# Fitting a nanobody to a Dyadobacter sigma-70 region 2 protein

How does a binder cover exposed aromatic rings when charged side chains lie right beside them? Rings favor nonpolar company, while charges need water or a polar partner. A mostly helical site on the RNA polymerase sigma-70 region 2 domain-containing protein from Dyadobacter poses this problem to a nanobody. Nothing here is measured: both the structures and the outcomes are computed predictions.

Target sequence: MHGTVVVITLGHSHSYMRDEFHFTQQQLELGLKANQRAAFEYFYDLHSPALYGIICKIVPDREKASEILQEAFIEFWQKIRLYDAKSGTIFRWALHIARRIAMERAKDKLPVT

Starting nanobody: DVQLVESGGGLVQPGGSLRLSCAYSGSTVFIISIDWYRQAPGKERELVAGIGILDDDDADSTNYADSVKGRFTISRDSAKNTVYLQMNSLKPEDTAVYYCNARWAFRSIRADYWGQGTQVTVSS

Residues are numbered sequentially along each chain, without an antibody numbering scheme, and CDR1, CDR2 and CDR3 are the nanobody's binding loops. Each variant is built on and compared with the current lead, the best design up to that point.

## The CDR1 and CDR3 loops

What happens when the binder takes Val29 to Ser in CDR1 and Ala111 to Gly in CDR3? The variant comes out behind in the prediction, and the starting design remains the current lead. Both replacements remove nonpolar surface, but neither design is placed reliably on the target, so contacts cannot explain the difference.

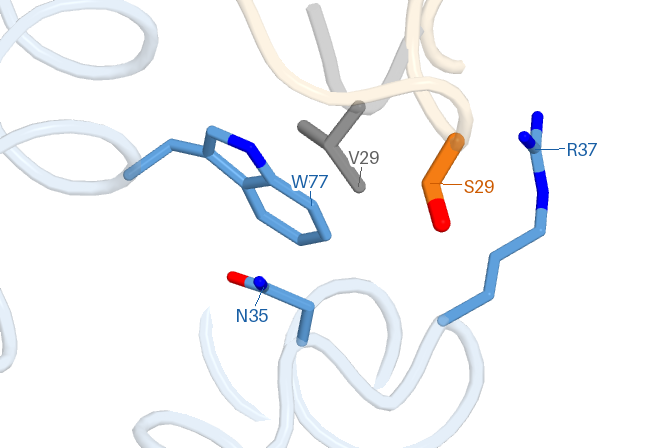
Val29 to Ser near the target's Asn35, Arg37 and Trp77, with the old binder laid onto the new pose, the old side chain gray, the new one orange and target residues blue. Dashes in these pictures mark polar contacts in a single prediction; the discussion ignores those that don't recur across predictions.

What about Trp104 to Tyr with Ala111 to Trp, both in CDR3? Predicted affinity rises sharply, and this variant becomes the current lead. The binder now settles into a defined position, with Tyr104 against the target's Trp77 and Trp111 against its Ile74 and Trp77. The large ring at 111 plausibly covers nonpolar surface that alanine cannot reach, though the gain belongs to the pair.

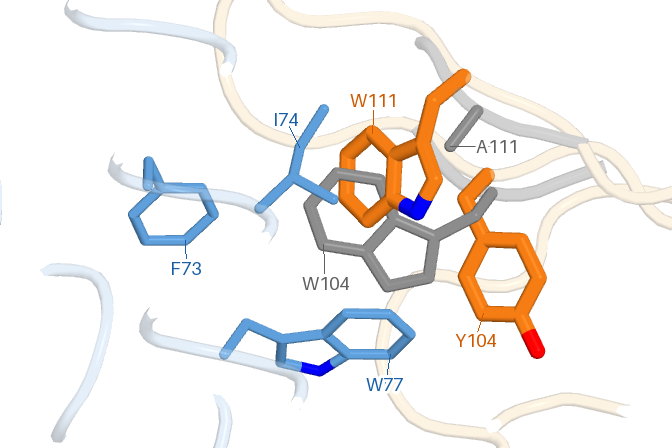
Trp104 to Tyr and Ala111 to Trp, with the target's Phe73, Ile74 and Trp77.

How does the binder fare with Val29 to Ile and Arg107 to Val? Predicted affinity falls, and neither is kept. Ile29 retains valine's contacts with the target's Asn35, Arg37 and Trp77, adding Gln36 and a backbone hydrogen bond to Arg37. In CDR3, Val107 still touches the target's Tyr44 but gives up arginine's salt bridges to Glu41 and Asp45. A nonpolar group may be a poor neighbor for those acids.

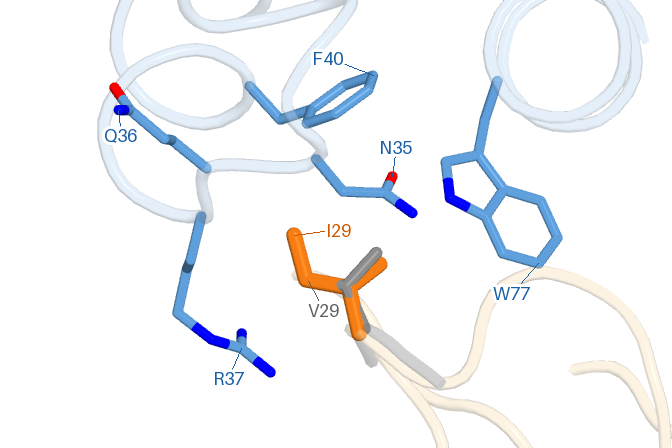
Val29 to Ile among the target's Asn35, Gln36, Arg37, Phe40 and Trp77.

What follows from Ser27 to Met and Phe30 to Asp in CDR1? The pair is predicted to impair binding severely and is dropped. In the current lead, Ser27 touches the target's Trp77, while Phe30 lies against its Arg37, Phe40 and Trp77. The variant has no dependable placement. Aspartate could in principle pair with Arg37, but it is probably a poor substitute for a ring among aromatic neighbors.

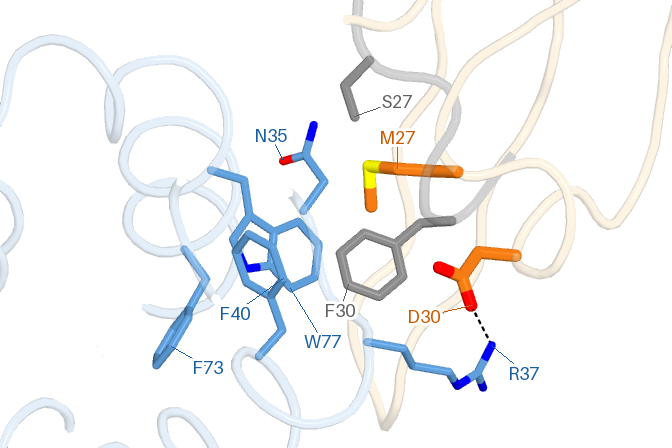
Ser27 to Met and Phe30 to Asp, with target residues including Arg37, Phe40 and Trp77.

And if Phe30 to Asp comes with Ile109 to Leu in CDR3? This variant lands far behind in the prediction, its position uncertain, and the current lead stays. The binder's Ile109 ordinarily fits against the target's Tyr44, Gln70, Phe73 and Ile74, where leucine's different branching could matter. Asp30 is the common suspect in both setbacks, although it is never tested alone.

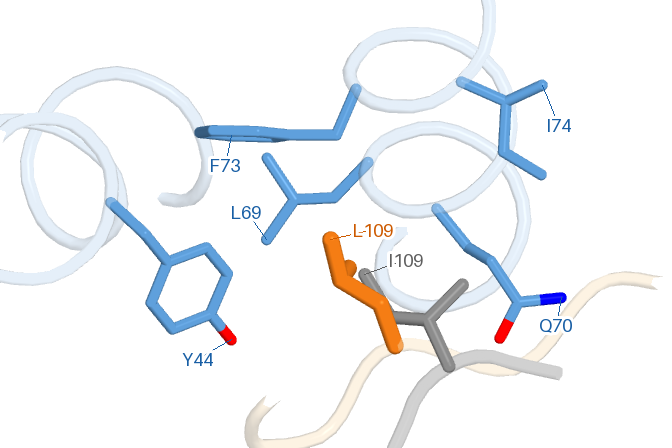
Ile109 to Leu beside the target's Tyr44, Leu69, Gln70, Phe73 and Ile74.

## Around the target's Tyr44 and Trp77

What do Arg107 to Gly and Tyr113 to Phe do in CDR3? Predicted affinity holds about level, so the current lead is retained. Gly107 loses arginine's packing and salt bridges, and the binder's Phe106 leaves the target's Phe40. Phe113 rests on the target's Trp77 and Gln78, without tyrosine's hydrogen bond to the latter. Either these polar bonds contribute little overall, or the replacements offset each other.

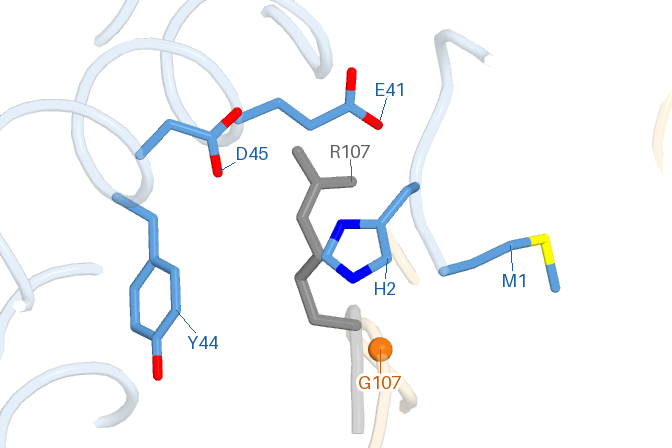
Arg107 to Gly, with target residues including Glu41, Tyr44 and Asp45.

How do Ser27 to Ala in CDR1 and Ala105 to Ser in CDR3 affect the design? Predicted affinity falls steeply, and both are discarded. Position 27 exchanges its contact with the target's Trp77 for a glancing one with Asn35, while position 105, previously without a stable partner, just grazes Arg37. Elsewhere, the binder's Val29 loses the target's Arg37 and Trp77, and its Phe106 loses Phe73. These small replacements seem to shift how both loops sit.

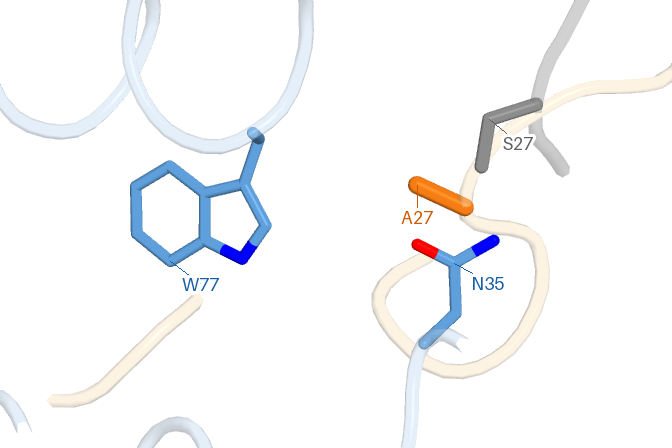
Ser27 to Ala near the target's Asn35 and Trp77.

What if Ala105 to Ser is paired with Tyr104 to Trp, restoring the starting residue at 104? The combination is predicted to impair binding and is not adopted. Trp104 keeps tyrosine's contact with the target's Trp77 and adds Phe40, while Ser105 finds no lasting partner. However, the binder's Val2, Phe106 and Arg107 lose their packing against the target's Trp77, Phe73 and Glu41, respectively. The local gain apparently fails to cover those losses.

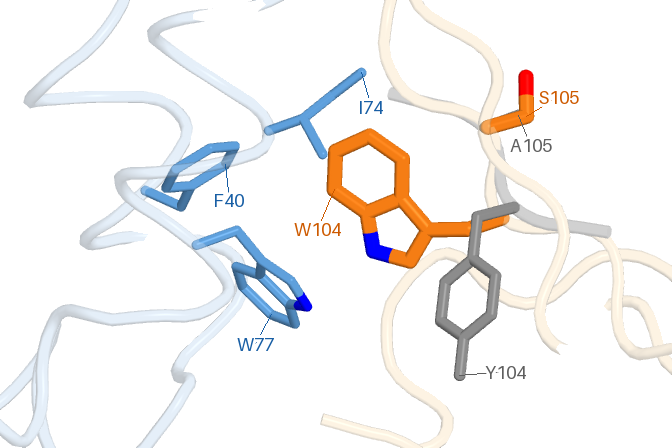
Tyr104 to Trp and Ala105 to Ser, with the target's Phe40, Ile74 and Trp77.

## The margins of CDR3

What does Ser108 to Gln do by itself? The prediction is essentially unchanged, and the current lead keeps its serine. Neither side chain makes a persistent contact with the target, which fits the neutral result.

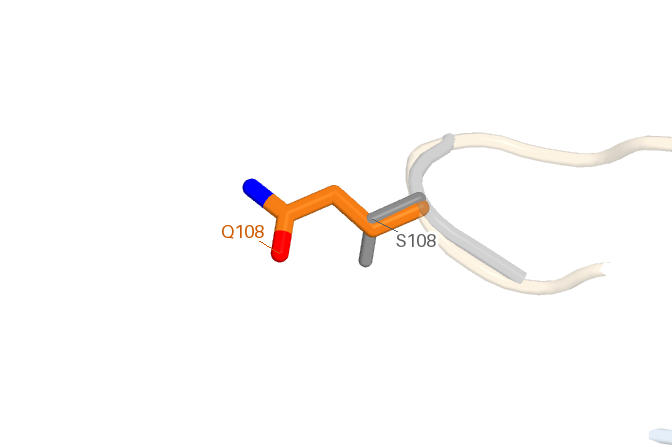
Ser108 to Gln, with no target residue near enough to be drawn.

And Ser108 to Gln together with Asp112 to Asn? This variant comes out ahead in the prediction, and both replacements enter the current lead. Gln108 now donates or accepts a hydrogen bond with the target's Tyr44, while position 112 has no stable target contact before or after. Since Gln108 alone makes little difference, Asn112 appears to matter, by itself or in combination. Removing a negative charge may help the loop settle near the target's acidic residues.

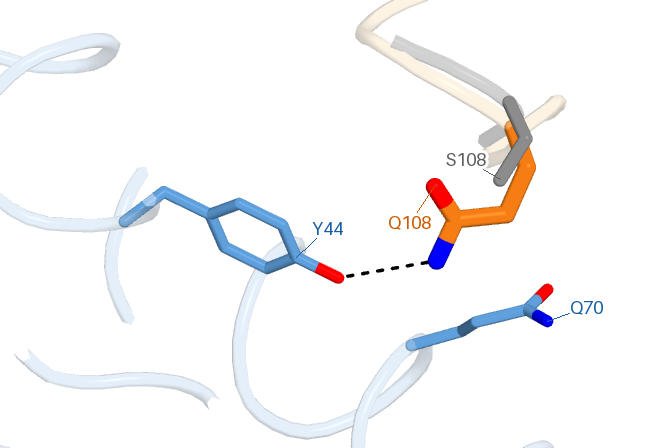
Ser108 to Gln beside the target's Tyr44 and Gln70.

How does the loop respond to Ala105 to Val alone? Predicted affinity falls a long way, so alanine stays. Neither residue engages the target consistently. The binder's Val29 gains a backbone hydrogen bond to the target's Arg37 but leaves Asn35, and its Phe106 comes away from the target's Phe73. Valine's branched bulk may distort the loop that presents Phe106.

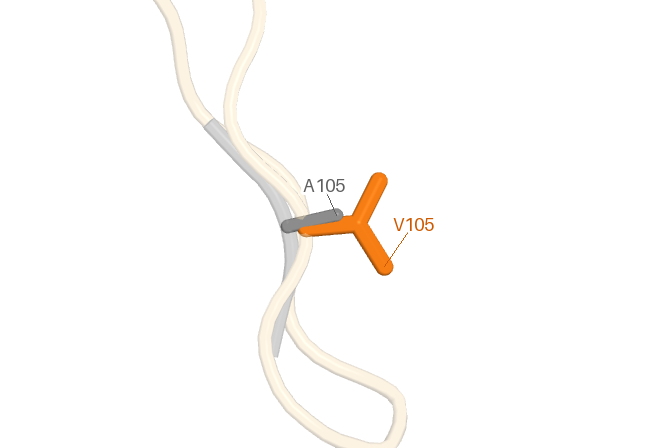
Ala105 to Val, with no target residue within drawing range.

## Around the target's Arg37 and Phe40

What comes of Val29 to Leu and Phe30 to Trp in CDR1? The variant falls behind in the prediction and is set aside. Trp30 meets the same target residues as phenylalanine. Leu29 reaches the target's Phe40 and makes a backbone hydrogen bond to Arg37, but both it and the binder's Tyr113 lose touch with Trp77. The extra bulk may ease the binder away from that ring.

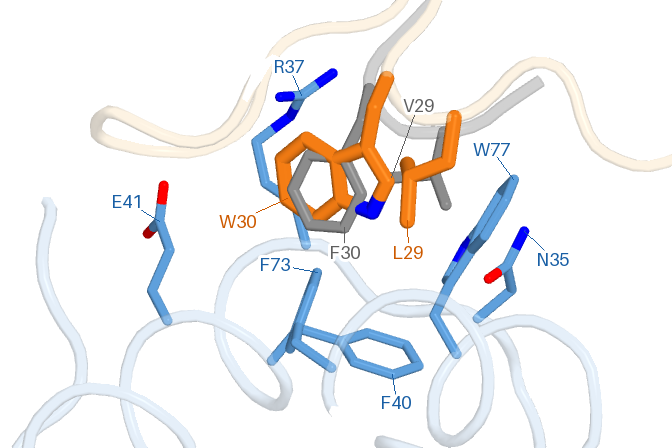
Val29 to Leu and Phe30 to Trp, with target residues including Asn35, Arg37, Phe40 and Trp77.

Where do Phe30 to Tyr and Phe106 to Ile leave the binder? They are predicted to impair binding greatly, and the current lead stands. Its Phe106 spans the target's Phe40, Glu41, Tyr44 and Phe73, and its Phe30 also meets Phe40, whereas the variant cannot be placed with confidence. Losing the ring at 106, adding a hydroxyl at 30, or both could be responsible.

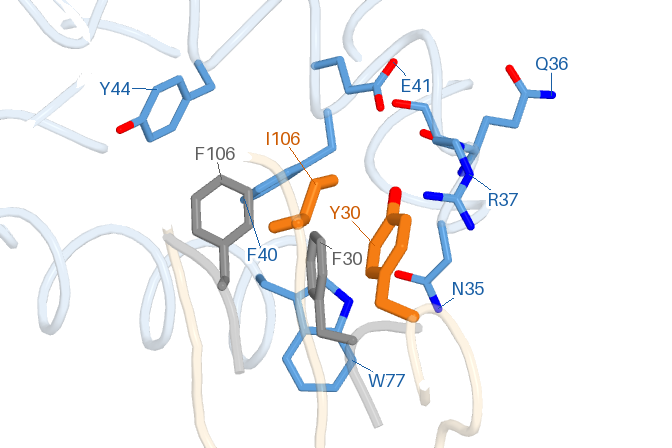
Phe30 to Tyr and Phe106 to Ile, with target residues including Arg37, Phe40, Tyr44 and Trp77.

What if Phe30 to Tyr comes with Phe106 to Met? Predicted affinity again falls sharply, and neither is carried forward. Tyr30 preserves phenylalanine's contacts and adds a hydrogen bond to the backbone of the target's Arg37. Met106 holds the target's Glu41 and Tyr44 but misses Phe40 and Phe73, and the binder's Val29 slips off Trp77. Lost aromatic packing is a reasonable explanation, but Tyr30 is present in both variants and may share the cost.

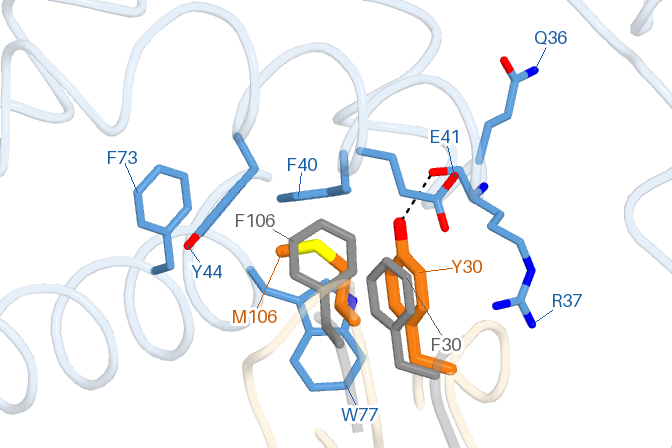
Phe30 to Tyr and Phe106 to Met, with target residues including Arg37, Phe40, Tyr44 and Phe73.

## CDR2 and the charged rim

Does Ile53 to Val in CDR2 make a difference? The variant comes out roughly even in the prediction and is not taken up. Neither residue has a lasting contact with the target. The binder's Val29 stops resting on the target's Trp77, evidently at little cost here.

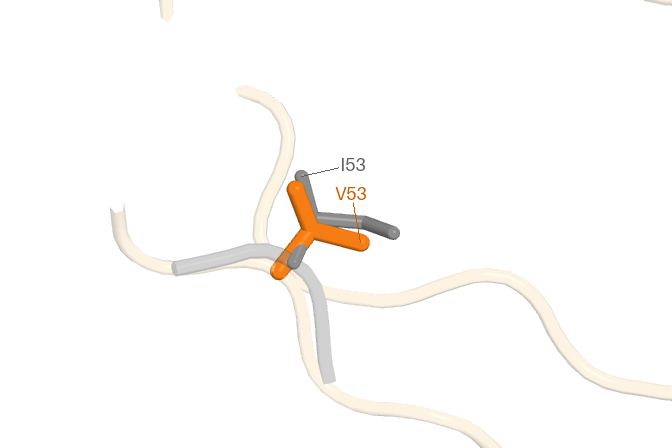
Ile53 to Val, with the old binder laid onto the new pose and no target residue close enough to show.

What is the effect of Ile32 to Lys in CDR1? Predicted affinity rises, and Lys32 joins the current lead. Isoleucine has no regular target partner, and lysine brings a positive charge near the target's Arg37, which would normally be unfavorable. Meanwhile, the binder's Val29 trades packing against the target's Trp77 for a backbone hydrogen bond to it, and its Phe106 and Arg107 stop packing against Phe40 and Glu41, respectively. These contacts do not clearly explain the gain.

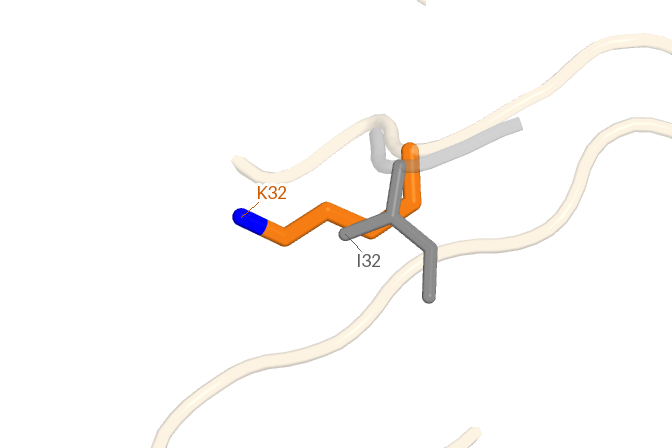
Ile32 to Lys, with no target residue close enough to be drawn.

How does Arg107 to Phe play out in CDR3? It comes out far behind in the prediction, so arginine remains. Phe107 lies against the target's Glu41 and Tyr44 but cannot form arginine's salt bridge to Asp45. The binder's Phe106 regains the target's Phe40, and its Val29 returns from hydrogen bonding with Trp77 to packing there. Because the Gly107 variant is tolerated, the trouble may lie more in placing a hydrophobic side chain beside acids than in losing the salt bridge.

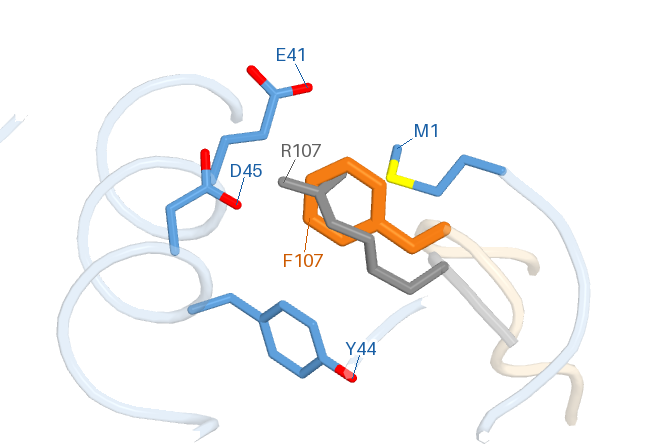
Arg107 to Phe near the target's Glu41, Tyr44 and Asp45, with the old binder laid onto the new pose.

## The whole interface

The best design overall carries Ile32 to Lys, Trp104 to Tyr, Ser108 to Gln, Ala111 to Trp and Asp112 to Asn. It comes out far ahead of the starting nanobody in the prediction, with a confidently modelled interface.

Final nanobody: DVQLVESGGGLVQPGGSLRLSCAYSGSTVFIKSIDWYRQAPGKERELVAGIGILDDDDADSTNYADSVKGRFTISRDSAKNTVYLQMNSLKPEDTAVYYCNARYAFRQIRWNYWGQGTQVTVSS

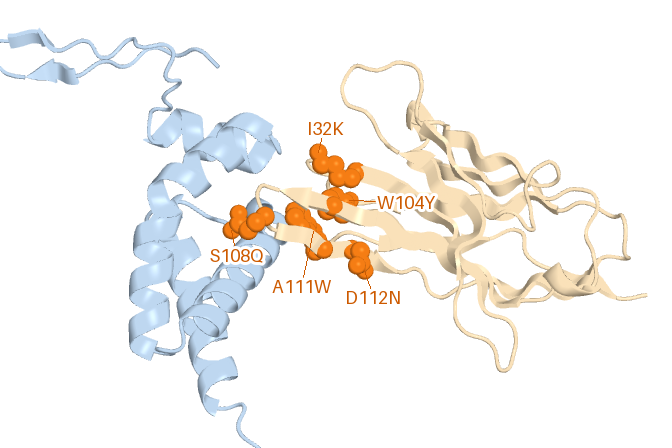
The final complex, with the target pale blue, the binder pale orange and side chains that differ from the start as orange spheres.

What, then, does this target want from a binder? The predictions favor close, largely aromatic coverage of its Trp77 and the neighboring nonpolar surface. The binder's Phe30, Tyr104, Trp111 and Tyr113 gather around that ring, helped by Ser27, Val29 and the framework residue Val2. Tyr104 and Trp111 together bring the largest predicted gain. The binder's Phe106 and Ile109 extend the cover over the target's Tyr44 and Phe73. Phenylalanine is favored at 30 and 106, valine at 29 and isoleucine at 109, though all these positions are changed only in pairs.

At the binder's margins, the predictions favor polar side chains: Arg107 facing the target's Asp45, Gln108 together with Asn112, and Lys32. The last three help for uncertain reasons, since even the Gln108 hydrogen bond is absent from the final interface. Position 105 does best as alanine, despite having no firm contact of its own.

The predictions disfavor designs with a charge or extra bulk at 30, a nonaromatic residue at 106, a larger side chain at 105, or valine or phenylalanine at 107. Several variants gain a hydrogen bond and still fall behind, so a new contact has to be weighed against what the rest of the interface gives up.